Nanobody Edits on a Strand-and-Loop Surface of a Segetibacter TonB-Dependent Receptor

The binder, a nanobody, covers a patch of the receptor built mainly from neighboring strands, with a loop at its edge. The patch has a greasy, partly aromatic center and acidic residues around it. Every structure and every verdict on binding below comes from computation; none has been measured in the laboratory. Both chains are numbered sequentially from the first residue shown, so nanobody positions do not follow a standard antibody scheme.

Target sequence (possibly one domain of the receptor): MAIISGIVKDARSKTPLNEAVVTLSSSAFQGQKFALTDSTGMYSVRNLPAGNYKIAFEMEGYEKFTQENIALQPGMSLGVSFEMVKARKSKDKKIKQENENVITIKKDEN

Starting nanobody sequence: DVQLQASGGGSVQAGGSLRLSCVASQNISIFMFLGWYRQVPGSQRERVALIFETMIEYAGSVEGRFTISRDNAKNSIYLQMNNLKPEDSAVYYCRAFSDRTYWGQGTQVTVSS

Folding the sequences together gives this model.
């Protein structure tokens, strides 16, 4: 069984995000699995079957982000860290912020 | 859109009990998880109890004293709080998550020594 873990931060301030929701889905199981980040922005989901994963990051006040095609191998410990971008108040819809989302994927190899 | 309404707060002496209720405007079976959080002014909201599928988790500080439960027929979740301590004083919020987070308005719990 494999593990996905990581750190979730605000993209601008680099402040860790507490209680952000990380959701995982895969054809390897029915439904979704999830974790909540702690006060250091860390999360972990254990006992994952190998497969191709979709991971989503959600927090109130932030743009939701989804990354597909994350491959998880048997017994792998995969780090998936993300920097979330605050949702904008729409004062002038002509000005659109470029997507500043940063996702970091690290394999934990021996 | 989902609305959550929390109620049942109040004032009690240490050792007392309270039961919080949170009523959803929709069938609560659609949510991935439901929970109770609390907040003291100047601090972050702290997770107190979480229910998802058949699993329940509690913060260590309340384990054995608090019980979260749900009633799908009434679209409600509850927090039974026993043996209350002054440090349990806070505003309590219910949370529901499906593809986004929904929060109820707070209900104040005050425990006097």
């Amino acid at each position: 069984m494999a593990i996905i873990s990581g750190i979730v931060k605000d993209a601008r301030s680099k402040t860790p995000l507490n209680e952000a929701v990380v959701t995982l889905s895969s054809s390897a199981f029915q439904g979704q699995k999830f974790a909540l980040t702690d006060s250091t922005g860390m999360y972990s989901v254990r006992n994952l079957p190998a497969g191709n994963y979709k991971i989503a990051f959600e927090m109130e006040g932030y743009e939701k982000f989804t990354q597909e095609n994350i491959a998880l191998q048997p017994g792998m410990s995969l780090g998936v860290s993300f920097e979330m971008v605050k949702a904008r108040k729409s004062k002038d819809k002509k000005i659109k912020q470029e997507n500043e989302n940063v996702i970091t994927i690290k394999k934990d190899e021996n | 859109d989902v609305q959550l309404q929390a109620s049942g707060g109040g004032s009690v002496q240490a050792g007392g009990s309270l039961r919080l209720s949170c009523v959803a405007s929709q069938n609560i079976s659609i949510f991935m998880f439901l929970g109770w959080y609390r907040q003291v002014p100047g601090s972050q909201r702290e997770r107190v109890a979480l229910i998802f599928e058949t699993m329940i988790e509690y913060a260590g500080s309340v384990e054995g004293r608090f019980t979260i439960s749900r009633d799908n027929a009434k679209n409600s979740i509850y927090l039974q709080m026993n043996n209350l301590k002054p440090e349990d004083s806070a505003v309590y919020y219910c949370r529901a998550f499906s593809d986004r987070t929904y929060w109820g308005q707070g209900t104040q719990v005050t425990v006097s020594s």

On the target, V21, F34 and L36 form the greasy center, T23 and Q32 lie beside it, and E19 and E58 supply negative charge. In the starting model, the binder's CDR1 places M32 against T23, Q32 and F34, and F33 against V21, F34 and L36. From CDR2, L50 packs on F34 and L36, and F52 on F34. From CDR3, F97 packs on V21, T23 and E58, while R95 forms a salt bridge with E19. Framework residue R47 also pairs with E19, and Y37 hydrogen-bonds to it. This design is the first running best.

1. The first candidate combines M32T in CDR1, L50M in CDR2 and F97K in CDR3. Together the edits are predicted to destabilize the complex by a large margin, so the running best stays as it is. M32, L50 and F97 all pack on the target's greasy center or its rim, but the model finds no reliable placement for the edited binder, so the new contacts cannot be read. One plausible factor is that K97 puts a charge where an aromatic ring had packed on V21, though the three edits are not separated.

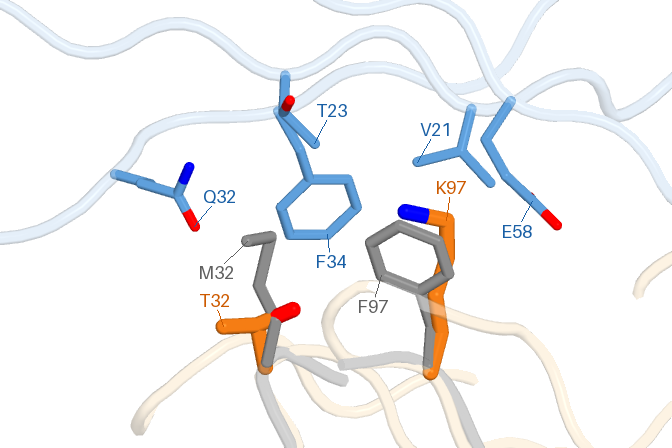
M32T and F97K laid onto the earlier design's pose, with old side chains in gray, new ones in orange and target residues V21, T23, Q32, F34 and E58 in blue. Throughout, dashed lines are the polar contacts of just the one model drawn; the description keeps to bonds found in a majority of the models.

2. F33Y, a single edit in CDR1, is strongly disfavored by the calculation and is not carried forward. F33 sits against the target's V21, F34 and L36, three nonpolar side chains. Tyrosine keeps the ring and adds one hydroxyl group, yet the model no longer settles on a dependable pose. The likely reason is that this greasy contact has little tolerance for an added polar group.

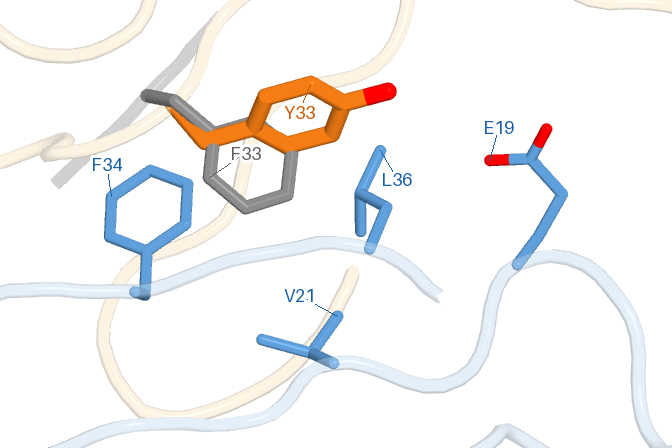
F33Y beside target residues E19, V21, F34 and L36.

3. Next come F52N and M55Q in CDR2 with F97Y in CDR3. This candidate is predicted to bind better and becomes the running best. N52 still packs on the target's F34. Q55 packs on K33 and F34 and hydrogen-bonds to the backbone of F34, where M55 had no lasting contact. Y97 keeps V21, gives up its packing on T23 and gains a hydrogen bond to E58. The pose also shifts: M32 loses Q32 and F34, and Q44 loses its hydrogen bond to N18. The new polar contacts probably outweigh these losses, but the gain belongs to the three edits jointly.

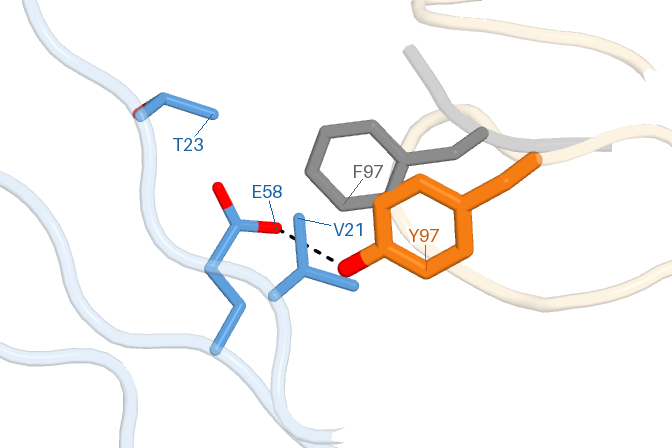
F97Y beside target residues V21, T23 and E58.

4. F33Y returns in the fourth candidate, now with R95Q and R100K in CDR3. The set is predicted to impair binding severely, and the running best is kept. R95 had held a salt bridge with the target's E19, while R100 had no steady contact. No trustworthy pose emerges for the edited binder. Glutamine is uncharged and cannot replace the salt bridge, which may add to the harm already predicted for F33Y alone, but the shares cannot be divided.

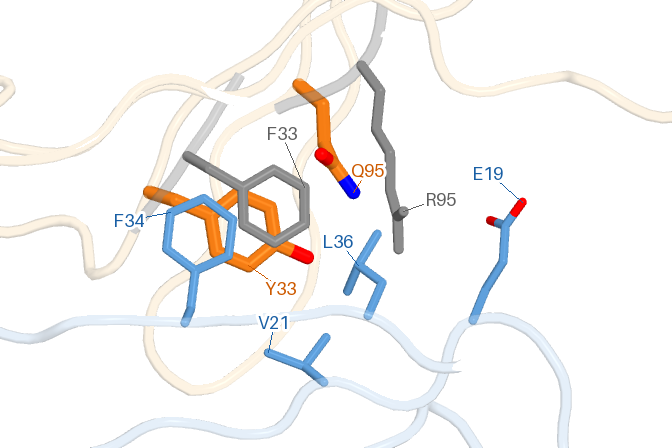
F33Y and R95Q beside target residues E19, V21, F34 and L36.

5. L50Y in CDR2 joins D99H and T101N in CDR3. The combination is predicted to bind worse, and the running best does not change. The edited residues do make new polar contacts: Y50 hydrogen-bonds to the backbone of the target's F34, H99 to E58 and N101 to E60. But Y50 no longer packs on F34, F33 loses its packing there too, and R47 stops packing on E19. M32 exchanges T23 for F34. The added hydrogen bonds seem not to repay the lost packing.

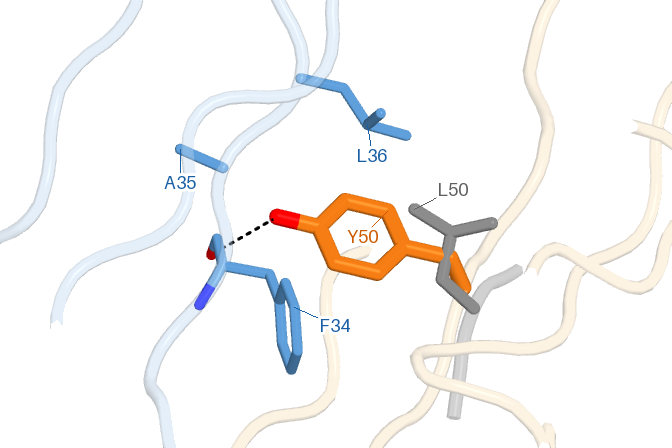
L50Y beside target residues F34, A35 and L36.

6. T54L is a lone edit in CDR2. It is predicted to stabilize the complex, and the running best now carries it. T54 had only grazed the target's Q32; L54 packs on F29, G31, Q32 and K33, and M32 regains contact with Q32. Because nothing else was edited, the improvement can be assigned to this position. A larger nonpolar side chain probably makes better use of the loop surface than threonine does.

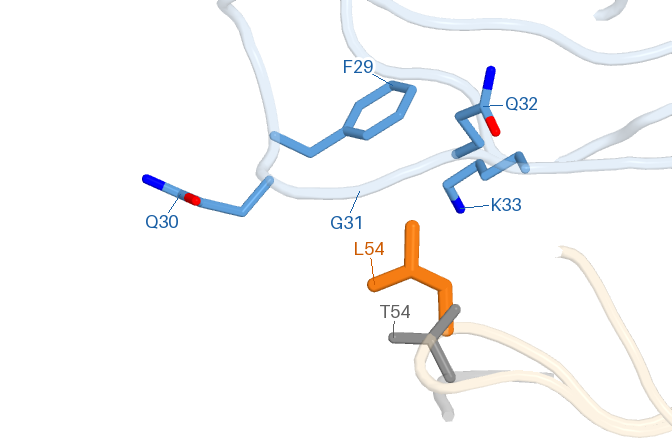
T54L beside target residues F29, Q30, G31, Q32 and K33.

7. With T101S, in CDR3, the calculation sees essentially no difference, and the running best is retained. Neither threonine nor serine has a steady contact with the target here. The two are also chemically similar, both small and carrying a hydroxyl, which fits the flat result.

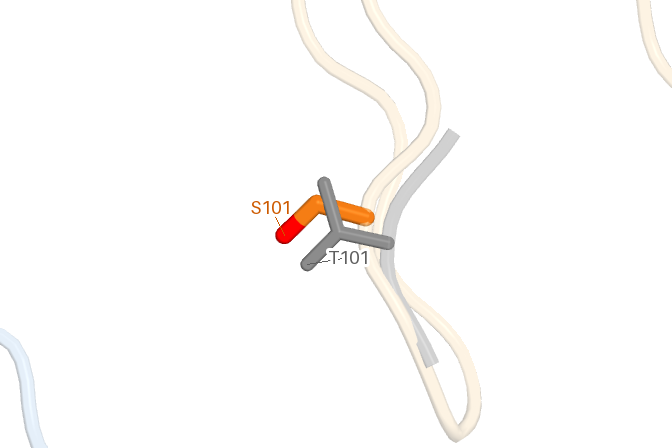
T101S, with no target residue close enough to be drawn.

8. E53D shortens an acidic side chain in CDR2. Binding is predicted to be about the same, so the running best is again unchanged. Position 53 has no lasting contact with the target before or after the edit, and the negative charge is preserved, so a neutral outcome is unsurprising.

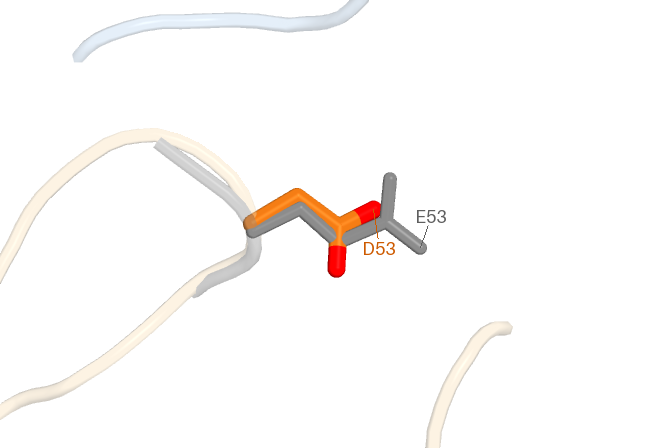
E53D, with no target residue close enough to be drawn.

9. The ninth candidate carries M32I, L54D and Q55K. It is predicted to bind far worse, and none of its edits is kept. I32 trades the target's T23 for F34 while holding Q32. D54 loses all four contacts that L54 had made, and K55 keeps F34 but loses K33 and the hydrogen bond to the F34 backbone. Elsewhere, N52 loses its hydrogen bond to the backbone of Q32, and Y97 loses E58. New hydrogen bonds from the D99 backbone to K64 and from W103 to E60 do not rescue the candidate. Replacing greasy L54 with a charged residue is a likely contributor, not a proven sole cause.

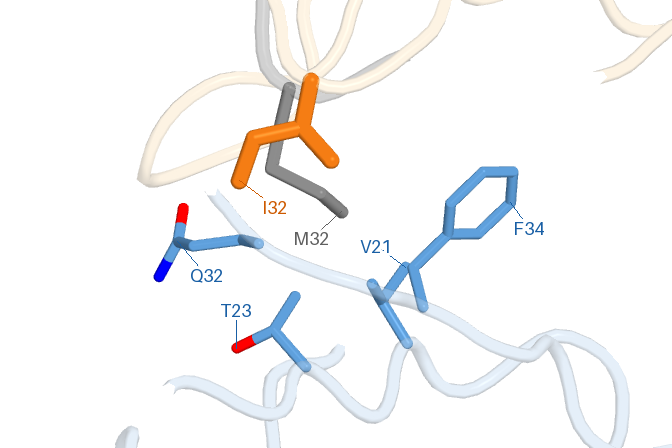
M32I beside target residues V21, T23, Q32 and F34.

10. L50F, L54T and Q55E, all in CDR2, are tested together. The calculation disfavors them heavily, and the running best stands. F50 preserves the packing on the target's F34 and L36, so that contact does not account for the drop. T54 and E55, by contrast, have no steady contacts, and N52 again loses the Q32 backbone. R95 gains a hydrogen bond to the backbone of E19, with no evident rescue. Losing the contacts of L54 and Q55 together probably strips the loop side of the interface.

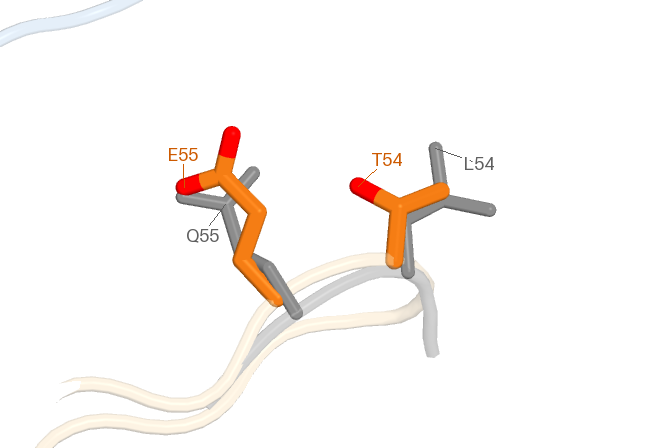
L54T and Q55E, with the old binder laid onto the new pose and no target residue close enough to be drawn.

11. M32I appears again, this time with R100K and T101S. The trio is predicted to improve binding and becomes the running best. I32 keeps its packing on the target's T23 but drops Q32, while K100 and S101, like the residues they replace, touch nothing steadily. The listed contacts therefore do not explain the gain. T101S alone had made no difference, and M32I and R100K are not separated, so the source stays open.

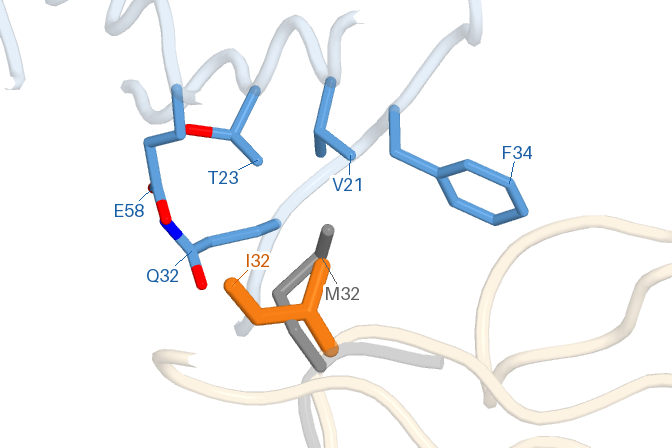
M32I beside target residues V21, T23, Q32, F34 and E58.

12. F33Q tests CDR1 by itself. It is predicted to destabilize the complex strongly and is dropped. F33 had packed on the target's V21, F34 and L36; with glutamine, no pose can be trusted. A polar amide is probably a poor substitute for an aromatic ring against these three nonpolar residues.

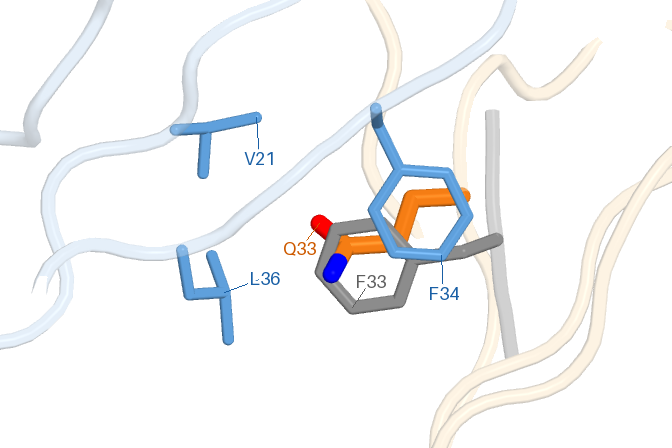
F33Q beside target residues V21, F34 and L36.

13. At the same position, F33I is predicted to bind worse, and the running best is unaltered. I33 keeps the target's F34 but loses V21 and L36, and I32 next to it loses T23. E57 gains packing on F34. Isoleucine is nonpolar but smaller than phenylalanine, so it may not fill the same space.

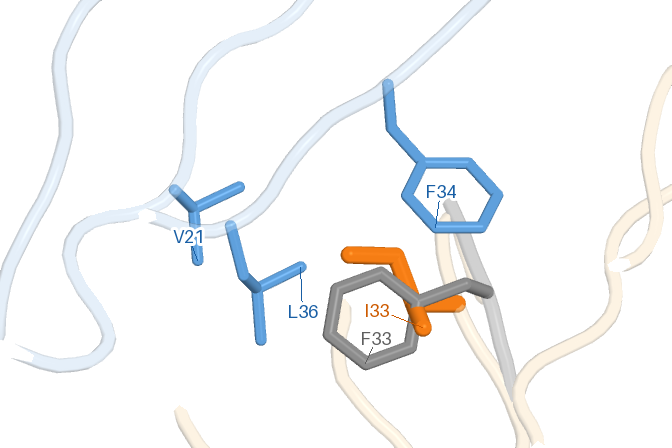
F33I beside target residues V21, F34 and L36.

14. F33L, L50I and R95N span all three CDRs. As a set they are predicted to impair binding greatly, and the running best is left in place. L33 and I50 both retain their predecessors' contacts with the target, and E57 gains F34. N95, however, loses the salt bridge with E19, Y37 and R47 no longer pack on E19, and I32 leaves T23. The missing positive charge at position 95 is a reasonable suspect, though no single edit is isolated.

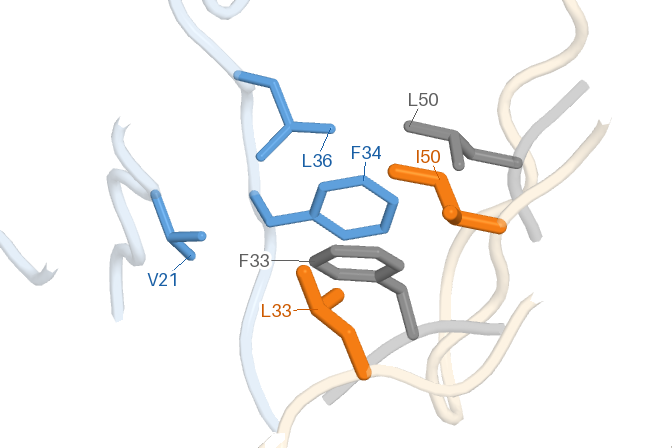
F33L and L50I beside target residues V21, F34 and L36.

15. Another three-way set, N52D and Q55K in CDR2 with R95W in CDR3, is predicted to bind far worse and is not adopted. N52 had packed on the target's F34 and hydrogen-bonded to the backbone of Q32, Q55 had contacted K33 and F34, and R95 had paired with E19. The edited complex has no reliable pose. Tryptophan cannot supply the charge that E19 had met, which may explain part of the loss.

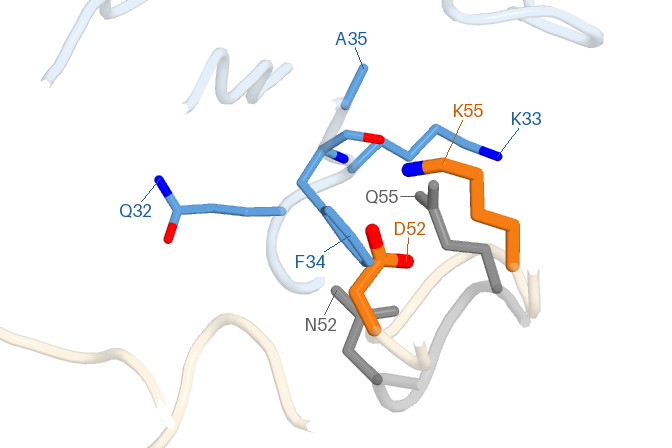
N52D and Q55K laid onto the earlier design's pose, beside target residues Q32, K33, F34 and A35.

16. L54F changes one nonpolar CDR2 residue for another. It is predicted to bind worse, so L54 remains in the running best. F54 packs on the target's Q30 and G31, whereas L54 had reached F29, G31, Q32 and K33. The bulkier ring seems to suit this loop less well than leucine.

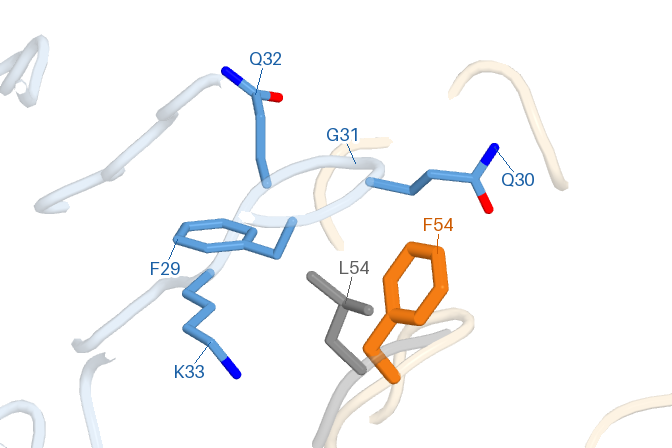
L54F beside target residues F29, Q30, G31, Q32 and K33.

17. I32H, N52F and Y97F are combined, the last two restoring starting residues. The calculation disfavors the set by a wide margin, and the running best holds. I32 had packed on the target's T23, N52 had hydrogen-bonded to the backbone of Q32, and Y97 to E58. No dependable pose remains. Phenylalanine at 52 and 97 cannot make those side-chain hydrogen bonds, a likely but unseparated part of the loss.

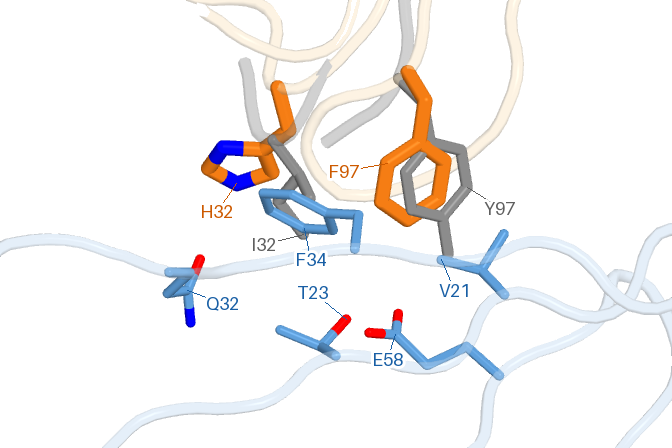
I32H and Y97F beside target residues V21, T23, Q32, F34 and E58.

The overall best is thus the candidate from paragraph 11. It differs from the start by M32I, F52N, T54L, M55Q, F97Y, R100K and T101S, and is predicted to bind far better than the starting design.

Final nanobody sequence: DVQLQASGGGSVQAGGSLRLSCVASQNISIFIFLGWYRQVPGSQRERVALINELQIEYAGSVEGRFTISRDNAKNSIYLQMNNLKPEDSAVYYCRAYSDKSYWGQGTQVTVSS

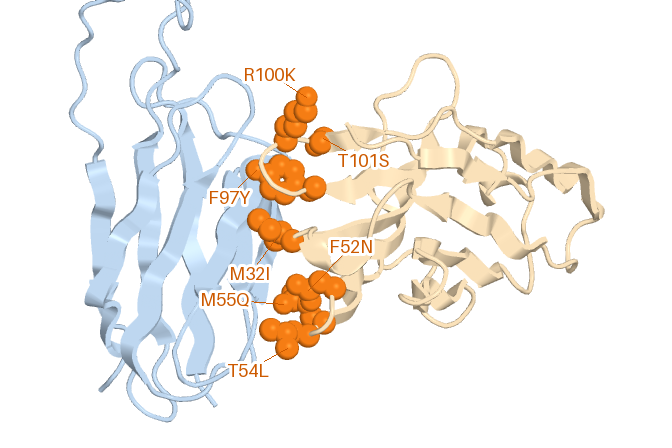
The whole final complex, target in pale blue and binder in pale orange, with the side chains that differ from the start as orange spheres.

What this target wants from a binder, as far as the predictions go, is a greasy core framed by a few well-placed polar contacts. Position 33 gives the clearest lesson: phenylalanine is favored against V21, F34 and L36, and tyrosine, glutamine and isoleucine each fare worse alone. Position 54 favors leucine on the F29 to K33 loop, with threonine and phenylalanine each worse in single-edit comparisons. Position 50 suits a nonpolar side chain facing F34 and L36, though its alternatives were tried only in combinations.

Other preferences are more tentative. Arginine at 95 offers a positive charge to E19, and every candidate that removes it does much worse, always alongside other edits. Asparagine at 52, glutamine at 55 and tyrosine at 97 arrived together in a favored set and supply hydrogen bonds to the Q32 backbone, the F34 backbone and E58; charged replacements at 55 appear only in losing sets. Isoleucine at 32 is acceptable in the final design, but its own effect is unresolved. Framework residues Y37 and R47, never edited, also engage E19 and are sensible to keep. The predictions advise against placing polar groups at 33, giving up leucine at 54, or counting on new hydrogen bonds to repay lost packing. Positions 53 and 101 tolerate the conservative swaps tested alone, and offer little to gain from them.